# Mutating a minibinder against an EthD domain-containing protein

The target is an EthD domain-containing protein from Pleosporales.

Target: MTTTPAKPGVIVTVLYKRTPNLHFNLSYYLSHHFPLAKKLWEPHGMTDGYMVVPKPDSEFAYTVTMHWKDIQAWEEATGDQEEMAELTGDVKNFTNEMPVFVVGNVVS

Starting binder: SQREVVRQGIPYIEFVLHFGARGLRKLRRKGASEEELEAAIRRVEAQVEDVIRWYERRLEEERRREAEEARQ

Predicted structure:
Amino acid sequence: MTTTPAKPGVIVTVLYKRTPNLHFNLSYYLSHHFPLAKKLWEPHGMTDGYMVVPKPDSEFAYTVTMHWKDIQAWEEATGDQEEMAELTGDVKNFTNEMPVFVVGNVVS
Amino acid sequence: SQREVVRQGIPYIEFVLHFGARGLRKLRRKGASEEELEAAIRRVEAQVEDVIRWYERRLEEERRREAEEARQ
């Protein structure tokens, strides 16, 4: 069977700023938080996720790029209160700096 | 510093409230009863309280660290 990746309707970019006091436990993120996010969000329509370590001179220490089927998928996933409580509650287990979310429609 | 710990906590509370509000909007769209909405609000409040307690512990730890350094 041949598959071609579908273009996502929405890309969500998660940005962790490089600050002097940043603590970020990448090992925990990769072994616990990322799998949790995939488990909870893939059923709603998250199709891909990429954890990225930018070059050292970037103003962002870590970024995550997520592909979503469409905005409705993102809204349904992030509107699940119990799932989001679990995900947001886990953030303090890997970082002391909350991310910024950029949610955008794919136009090209 | 204690100021830095407070500065880190405010965005976390905002983060929790942002997604809590999204959950409430979804419940309203799906026709949740007033009882269900009230329960959901209480859950968001409890989560905010948990975050506040977590940062209160961090503030106390920072206060002790600074007091220890001052004894030099």

Every structure and every binding outcome below comes from a structure prediction model; none was measured in the laboratory.

## 1. Y12→F / R58→K

Does Y12→F/R58→K, with one mutation in each of the binder's two helices, weaken the interaction between the binder and the target?

Prediction: Yes, it weakens the interaction. In the template, here the starting design, Y12 on helix 1 hydrogen-bonds to the target's backbone at T88, G89 and K92 and packs against K92 and M98. R58 on helix 2 only grazes the target's N96. With both mutations, the model no longer places the binder with confidence. Phenylalanine keeps the ring but has no hydroxyl, so the lost hydrogen bonds may be the cause, though the pair is not separated. The template stays as it is.

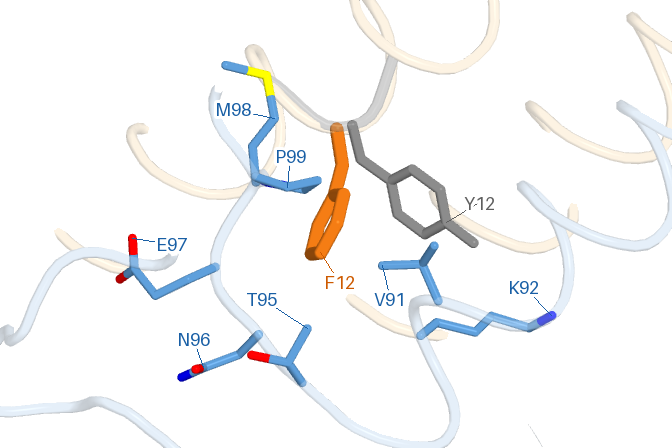
Y12→F near the target's K92, M98 and neighbouring residues, with the old side chain in gray, the new one in orange and the target's residues in blue. The close-ups each come from a single predicted structure, whose polar contacts are dashed; a bond that most other predictions lack is treated as absent in the text.

## 2. Q8→E / R43→Q

Does Q8→E/R43→Q do anything to binding at all?

Prediction: Not really, it's neutral. Q8, on helix 1, packs against the target's N96 and hydrogen-bonds to E97; E8 has no steady contact, perhaps because two negative charges repel. On helix 2, R43 hydrogen-bonds to the target's Q81 and packs against it, while Q43 makes only slight contact with Q81, E82 and A85. Both positions lose contacts, and the contacts don't explain why this carries no predicted cost. The template is unchanged.

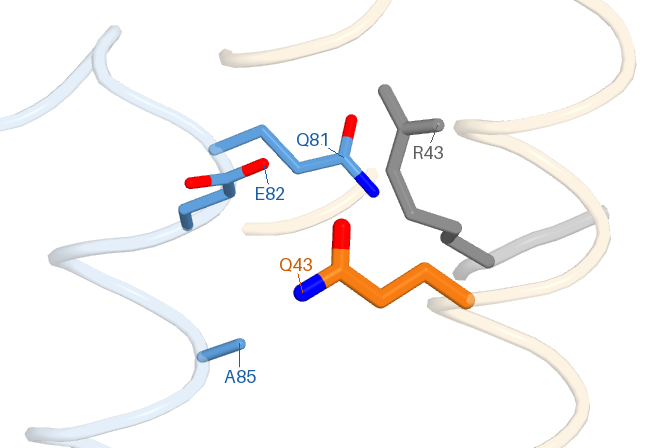
R43→Q beside the target's Q81, E82 and A85.

## 3. Q8→L / K30→H

What's Q8→L/K30→H, both on helix 1, likely to do to binding?

Prediction: Likely nothing. L8 loses the contacts Q8 made with the target's N96 and E97. K30 forms a salt bridge with the target's E76, whereas H30 only brushes it, plausibly because histidine is shorter and carries less positive charge. Nearby, the binder's K26 now also packs against E76, which may compensate in part. The hydrogen bond from A40's backbone to the target's Q81 disappears. The template stays the same.

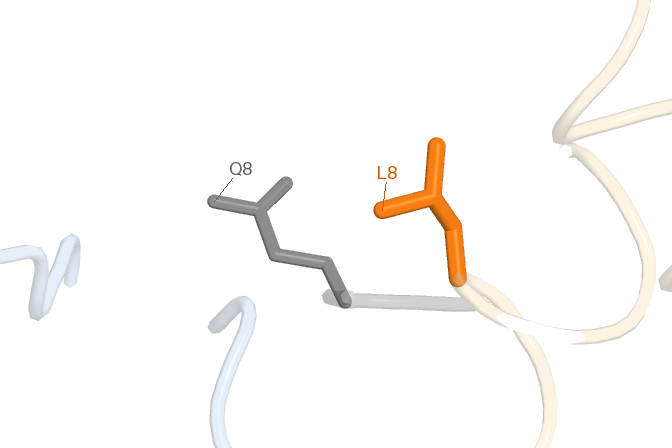
Q8→L, with the old binder laid onto the new pose; no target residue is close enough to be drawn.

## 4. F19→Y / A40→W

Suppose F19→Y/A40→W were introduced into the binder. What would happen to its binding?

Prediction: It would probably weaken severely. F19, on helix 1, packs against the target's T78, M84, T88 and F101. A40, on helix 2, hydrogen-bonds to Q81 through its own backbone. With both mutations, no reliable placement remains. Tryptophan is far larger than alanine and may not fit where A40 sits, but this pair alone cannot say which mutation does the damage. The template is kept.

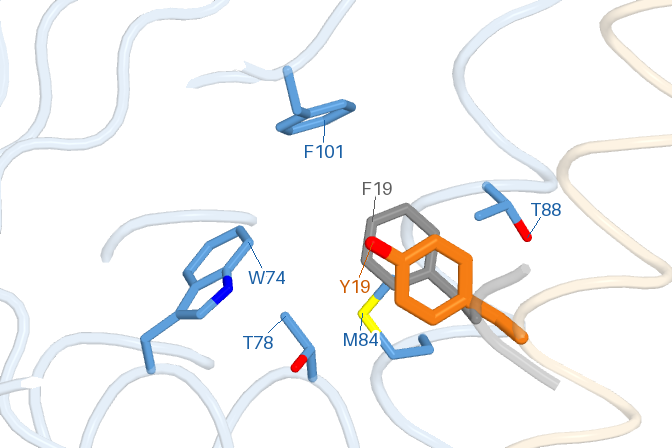
F19→Y near the target's W74, T78, M84, T88 and F101.

## 5. F15→P

Does F15→P, in helix 1, weaken the interaction between the binder and the target?

Prediction: Yes, it weakens the interaction, and by a large margin. F15 packs against the target's T88, M98, P99 and F101. With P15, the model finds no dependable pose. Proline is a poor fit inside a helix and lacks the aromatic ring, so both the helix and its greasy contact surface probably suffer. The template remains as before.

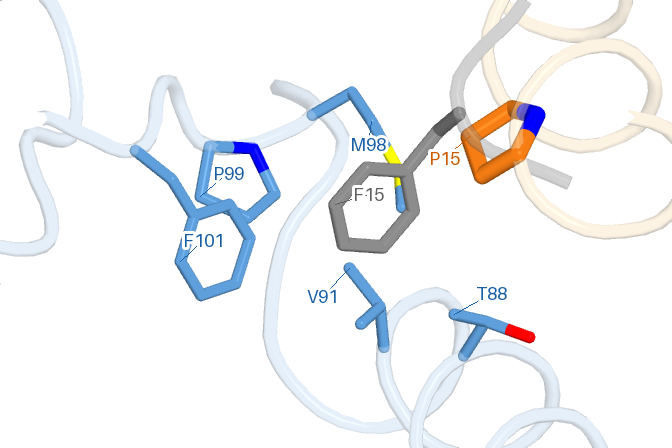
F15→P near the target's T88, V91, M98, P99 and F101.

## 6. G23→A

Does G23→A, on helix 1, do anything to binding at all?

Prediction: Yes, it strengthens it. G23 comes only marginally close to the target's G79, while A23 packs against the target's Q81. The added methyl group probably supplies that contact. One contact goes the other way: the binder's Q47 loses its hydrogen bond to the backbone of the target's A85. G23→A is carried forward, and the template now has A23.

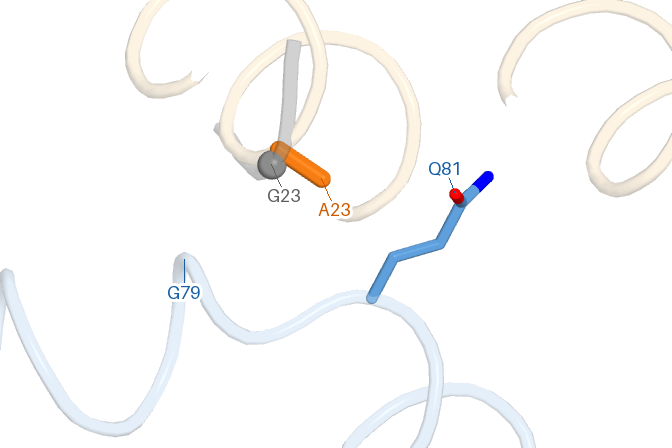
G23→A beside the target's G79 and Q81.

## 7. F19→H

What's F19→H likely to do to binding?

Prediction: Likely diminish it. In the current template, F19 packs against the target's T78 and M84; H19 keeps only M84. Histidine's smaller, more polar ring probably suits this greasy spot less well. Elsewhere, the binder's F15 gains M84 but loses P99, and R22 gains hydrogen bonds to the target's backbone at E75 and T78. K26 gives up its salt bridge with E76 and its packing on G79. The template keeps F19.

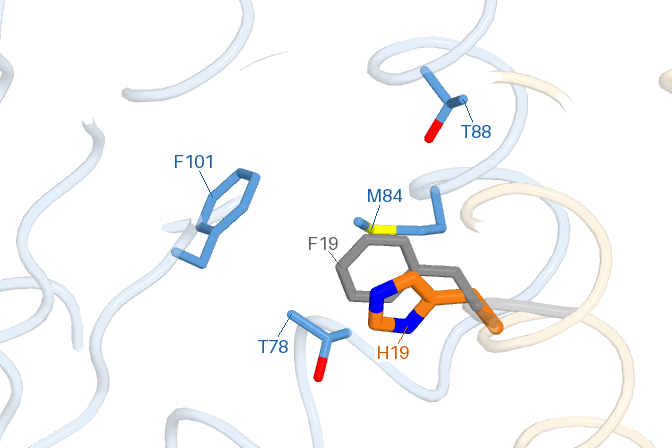
F19→H near the target's T78, M84, T88 and F101.

## 8. F19→Y

Suppose F19→Y were introduced into the binder on its own. What would happen to its binding?

Prediction: Probably little change at all. Y19 packs against the target's T78 and M84 just as F19 does, presumably because it keeps the large aromatic ring. The binder's F15 loses its contact with P99, and R22 loses its salt bridge with E75, with no clear predicted penalty. This shifts suspicion for the collapse of F19→Y/A40→W towards A40→W, although the template has since gained A23. F19 stays.

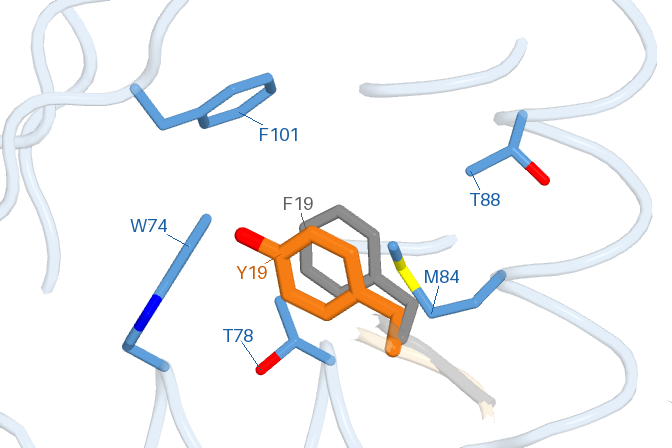
F19→Y near the target's W74, T78, M84, T88 and F101.

## 9. A23→T

Does A23→T weaken the interaction between the binder and the target?

Prediction: Yes, it weakens the interaction drastically. On paper the local contacts look richer: T23 still packs against the target's Q81 and adds a hydrogen bond to the backbone of G79. The only listed loss is the salt bridge between the binder's R22 and the target's E75. The contacts therefore don't fully explain the drop; threonine's extra bulk may be poorly tolerated here. A23 stays in the template.

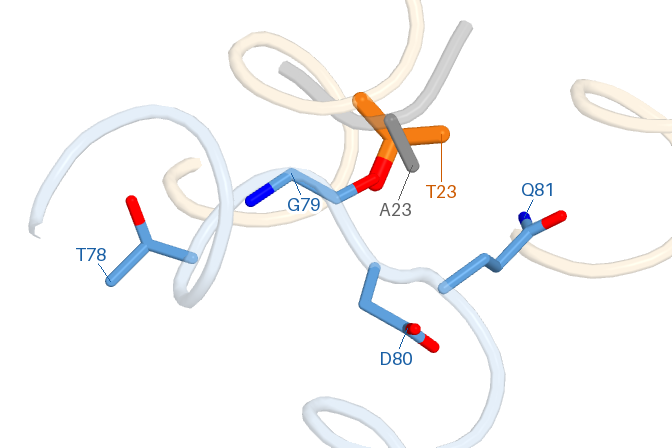
A23→T near the target's T78, G79, D80 and Q81.

## 10. K26→R / W54→H

Does K26→R/W54→H, with one mutation in each helix, do anything to binding at all?

Prediction: Yes, it strengthens it. R26 keeps K26's salt bridge with the target's E76 and its packing on G79, but not the hydrogen bond to E76's backbone. H54 still packs against the target's K92, as W54 did, and the binder's D50 gains a salt bridge with K92. That new pairing of opposite charges may help. Against it, R22 loses its salt bridge with E75 and Q47 its hydrogen bond to T88. Credit cannot be divided, and both mutations enter the template.

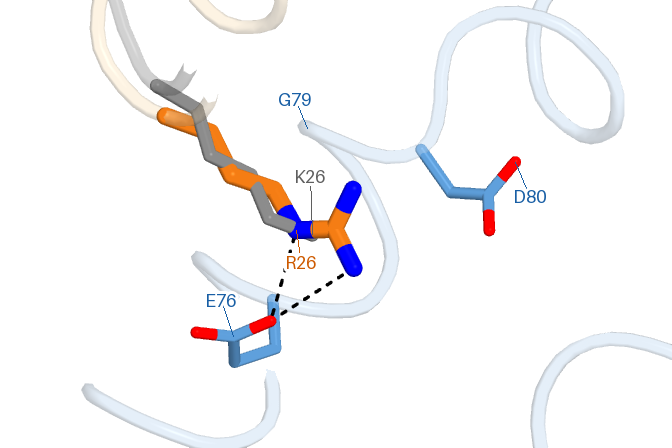
K26→R near the target's E76, G79 and D80.

## 11. A23→Q / R58→K

What's A23→Q/R58→K likely to do to binding?

Prediction: Likely diminish it greatly. Q23 packs against the target's G79 and Q81 and hydrogen-bonds to the backbone of T78, so it touches more than A23 did. K58 makes no steady contact, and R58 made hardly any. Meanwhile the binder's Q8 loses its hydrogen bond to E97, and R26 its salt bridge with E76. The longer side chain at 23 may disturb its surroundings, though the pair leaves this open. The template is unchanged.

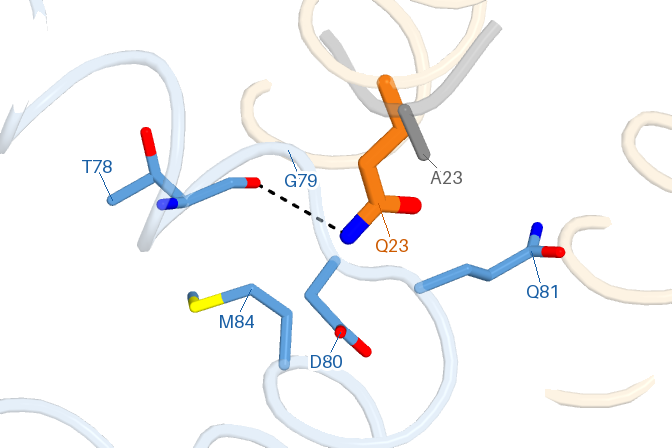
A23→Q near the target's T78, G79, D80, Q81 and M84.

## 12. Y12→I / A40→G

Suppose Y12→I/A40→G were introduced into the binder. What would happen to its binding?

Prediction: It would probably weaken severely. Y12 now packs against the target's T88 as well as K92 and M98, and still hydrogen-bonds to the backbone of T88, G89 and K92. A40's backbone bonds to Q81. The mutant has no trustworthy pose. Isoleucine's side chain cannot hydrogen-bond, which may be part of the trouble, but the share owed to G40 is unknown. The template stands.

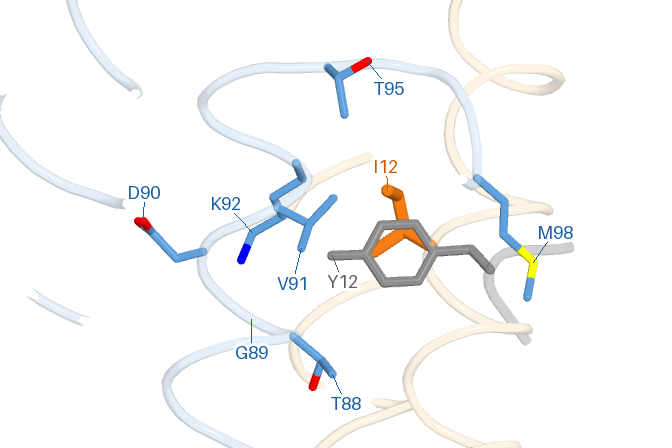
Y12→I near the target's T88, G89, D90, V91, K92, T95 and M98.

## 13. F19→Y / A40→R

Does F19→Y/A40→R weaken the interaction between the binder and the target?

Prediction: Yes, it weakens the interaction strongly. Y19 keeps F19's packing on the target's T78 and M84. R40 packs against Q81, but the backbone hydrogen bond made by A40 is gone. The binder's R43 gains a salt bridge with E82, while R26 loses its own with E76. Since F19→Y alone was neutral in an earlier template, the large side chain at 40 is the likelier problem. The template doesn't change.

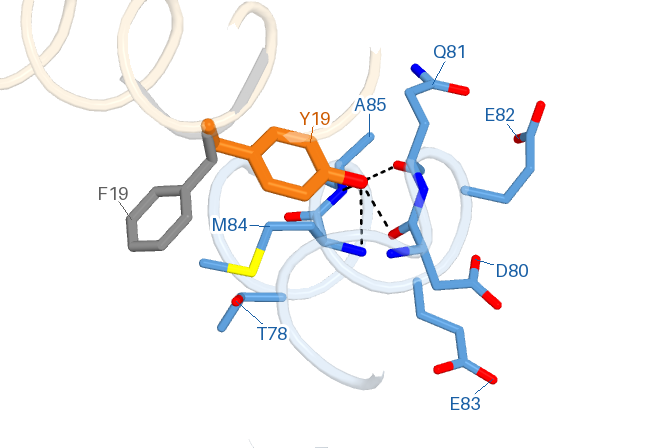
F19→Y near the target's T78, D80, Q81, E82, E83, M84 and A85.

## 14. P11→R / E45→R

Does P11→R/E45→R, with one mutation in each helix, do anything to binding at all?

Prediction: Yes, it strengthens it. P11 packs against the target's M98, whereas R11 makes only faint contact with M98, P99 and V100. Position 45 has no steady contact before or after. Elsewhere, the binder's F19 gains packing on F101, and R22 regains its salt bridge with E75. Removing a proline from within helix 1 may favor the helix, but the two mutations are not separated. Both join the template.

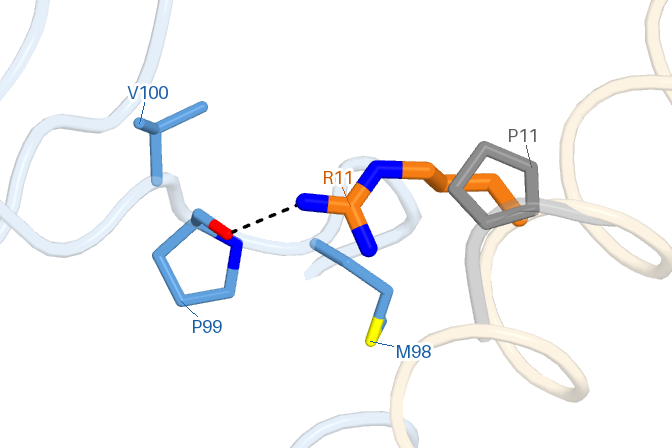
P11→R near the target's M98, P99 and V100.

## 15. Y12→H / R26→K

What's Y12→H/R26→K, both on helix 1, likely to do to binding?

Prediction: Likely diminish it. H12 still packs against the target's K92 and M98 but loses T88 and all the backbone hydrogen bonds Y12 made. K26 keeps the salt bridge with E76 and the packing on G79, and adds a hydrogen bond to E76's backbone. With the positive charge at 26 preserved, the losses at 12 look like the likelier cause. The template keeps Y12 and R26.

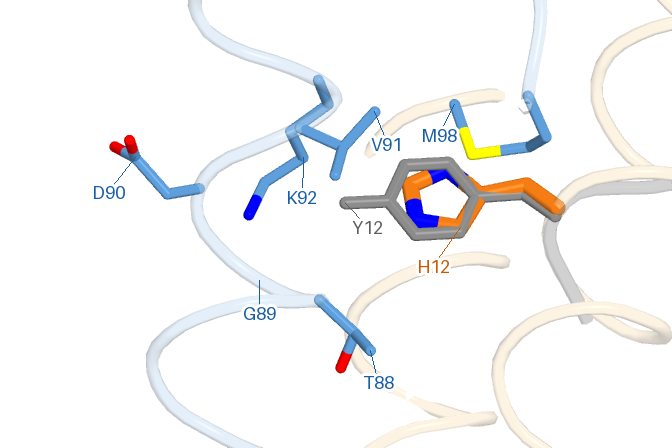
Y12→H near the target's T88, G89, D90, V91, K92 and M98.

## 16. Y12→M / Q47→M

Suppose Y12→M/Q47→M were introduced into the binder. What would happen to its binding?

Prediction: It would probably weaken severely. The template's Y12 combines packing on the target's T88, K92 and M98 with backbone hydrogen bonds, and Q47 on helix 2 packs against A85. With two methionines, the model cannot settle on a pose. Methionine offers grease but neither an aromatic ring nor a hydroxyl, which may count against it at 12; the part played by Q47→M is unresolved. The template holds.

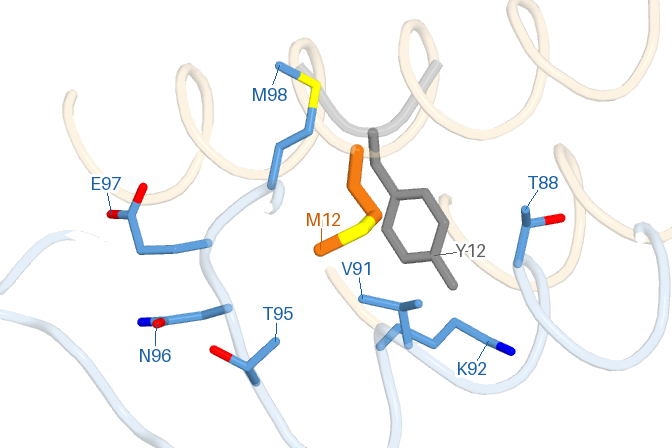
Y12→M near the target's T88, V91, K92, T95, N96, E97 and M98.

## 17. Y12→H

Does Y12→H, taken alone, weaken the interaction between the binder and the target?

Prediction: Yes, it weakens the interaction. H12 again packs against the target's K92 and M98, without T88 and without the hydrogen bonds to the backbone of T88, G89 and K92. Those missing bonds are the likely reason. Because this mutation is enough to lower predicted binding, the earlier pair with R26→K need not count against lysine at 26. Y12 stays in the template.

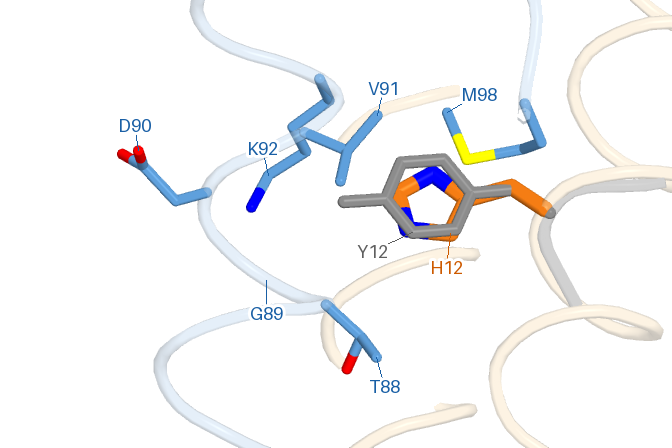
Y12→H near the target's T88, G89, D90, V91, K92 and M98.

## 18. A23→M / K30→N

Does A23→M/K30→N, both on helix 1, do anything to binding at all?

Prediction: Yes, it weakens it, and heavily. M23 packs against the target's G79 and Q81, but N30 loses K30's salt bridge with E76, as expected of an uncharged side chain. The binder's R26 also loses its salt bridge with E76 and its packing on G79, and Q8 its hydrogen bond to E97. The pair doesn't show which mutation matters more. The template is final as it stands.

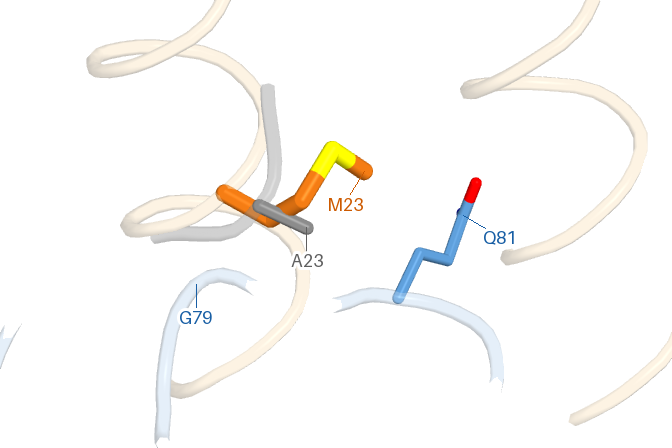
A23→M beside the target's G79 and Q81.

## What does this target want from a binder?

The best design overall is the template reached with P11→R/E45→R, which also carries G23→A and K26→R/W54→H. Its predicted binding is far better than the starting design's.

Final binder: SQREVVRQGIRYIEFVLHFGARALRRLRRKGASEEELEAAIRRVRAQVEDVIRHYERRLEEERRREAEEARQ

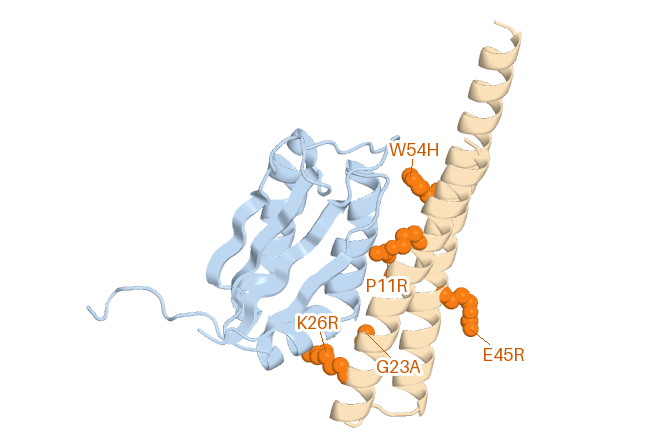
The whole final complex, with the target in pale blue, the binder in pale orange and the side chains that differ from the start as orange spheres.

The predictions favor a first helix that does most of the work. Position 12 wants tyrosine, which packs and hydrogen-bonds to the target's backbone around T88 to K92: histidine alone weakens predicted binding, and phenylalanine, isoleucine and methionine fail in pairs. Position 19 wants a large aromatic ring against T78 and M84; phenylalanine and tyrosine serve about equally, histidine less well. Position 15 carries a phenylalanine against T88, M98, P99 and F101, and proline there is ruinous.

Position 23 favors alanine. Glycine is predicted to be weaker and threonine much weaker, while glutamine and methionine fail only in pairs. Positive side chains at 22, 26 and 30 suit the acidic E75 and E76, with lysine or arginine both workable at 26. Histidine at 30 is tolerated in one pair.

On helix 2, alanine at 40 looks worth keeping, since tryptophan, arginine and glycine all appear in failing pairs, though none was tested alone. D50 can pair with the target's K92. Positions 8 and 43 look more forgiving. Above all, the predictions warn against counting contacts: at position 23, larger side chains touch more of the target and still fare worse.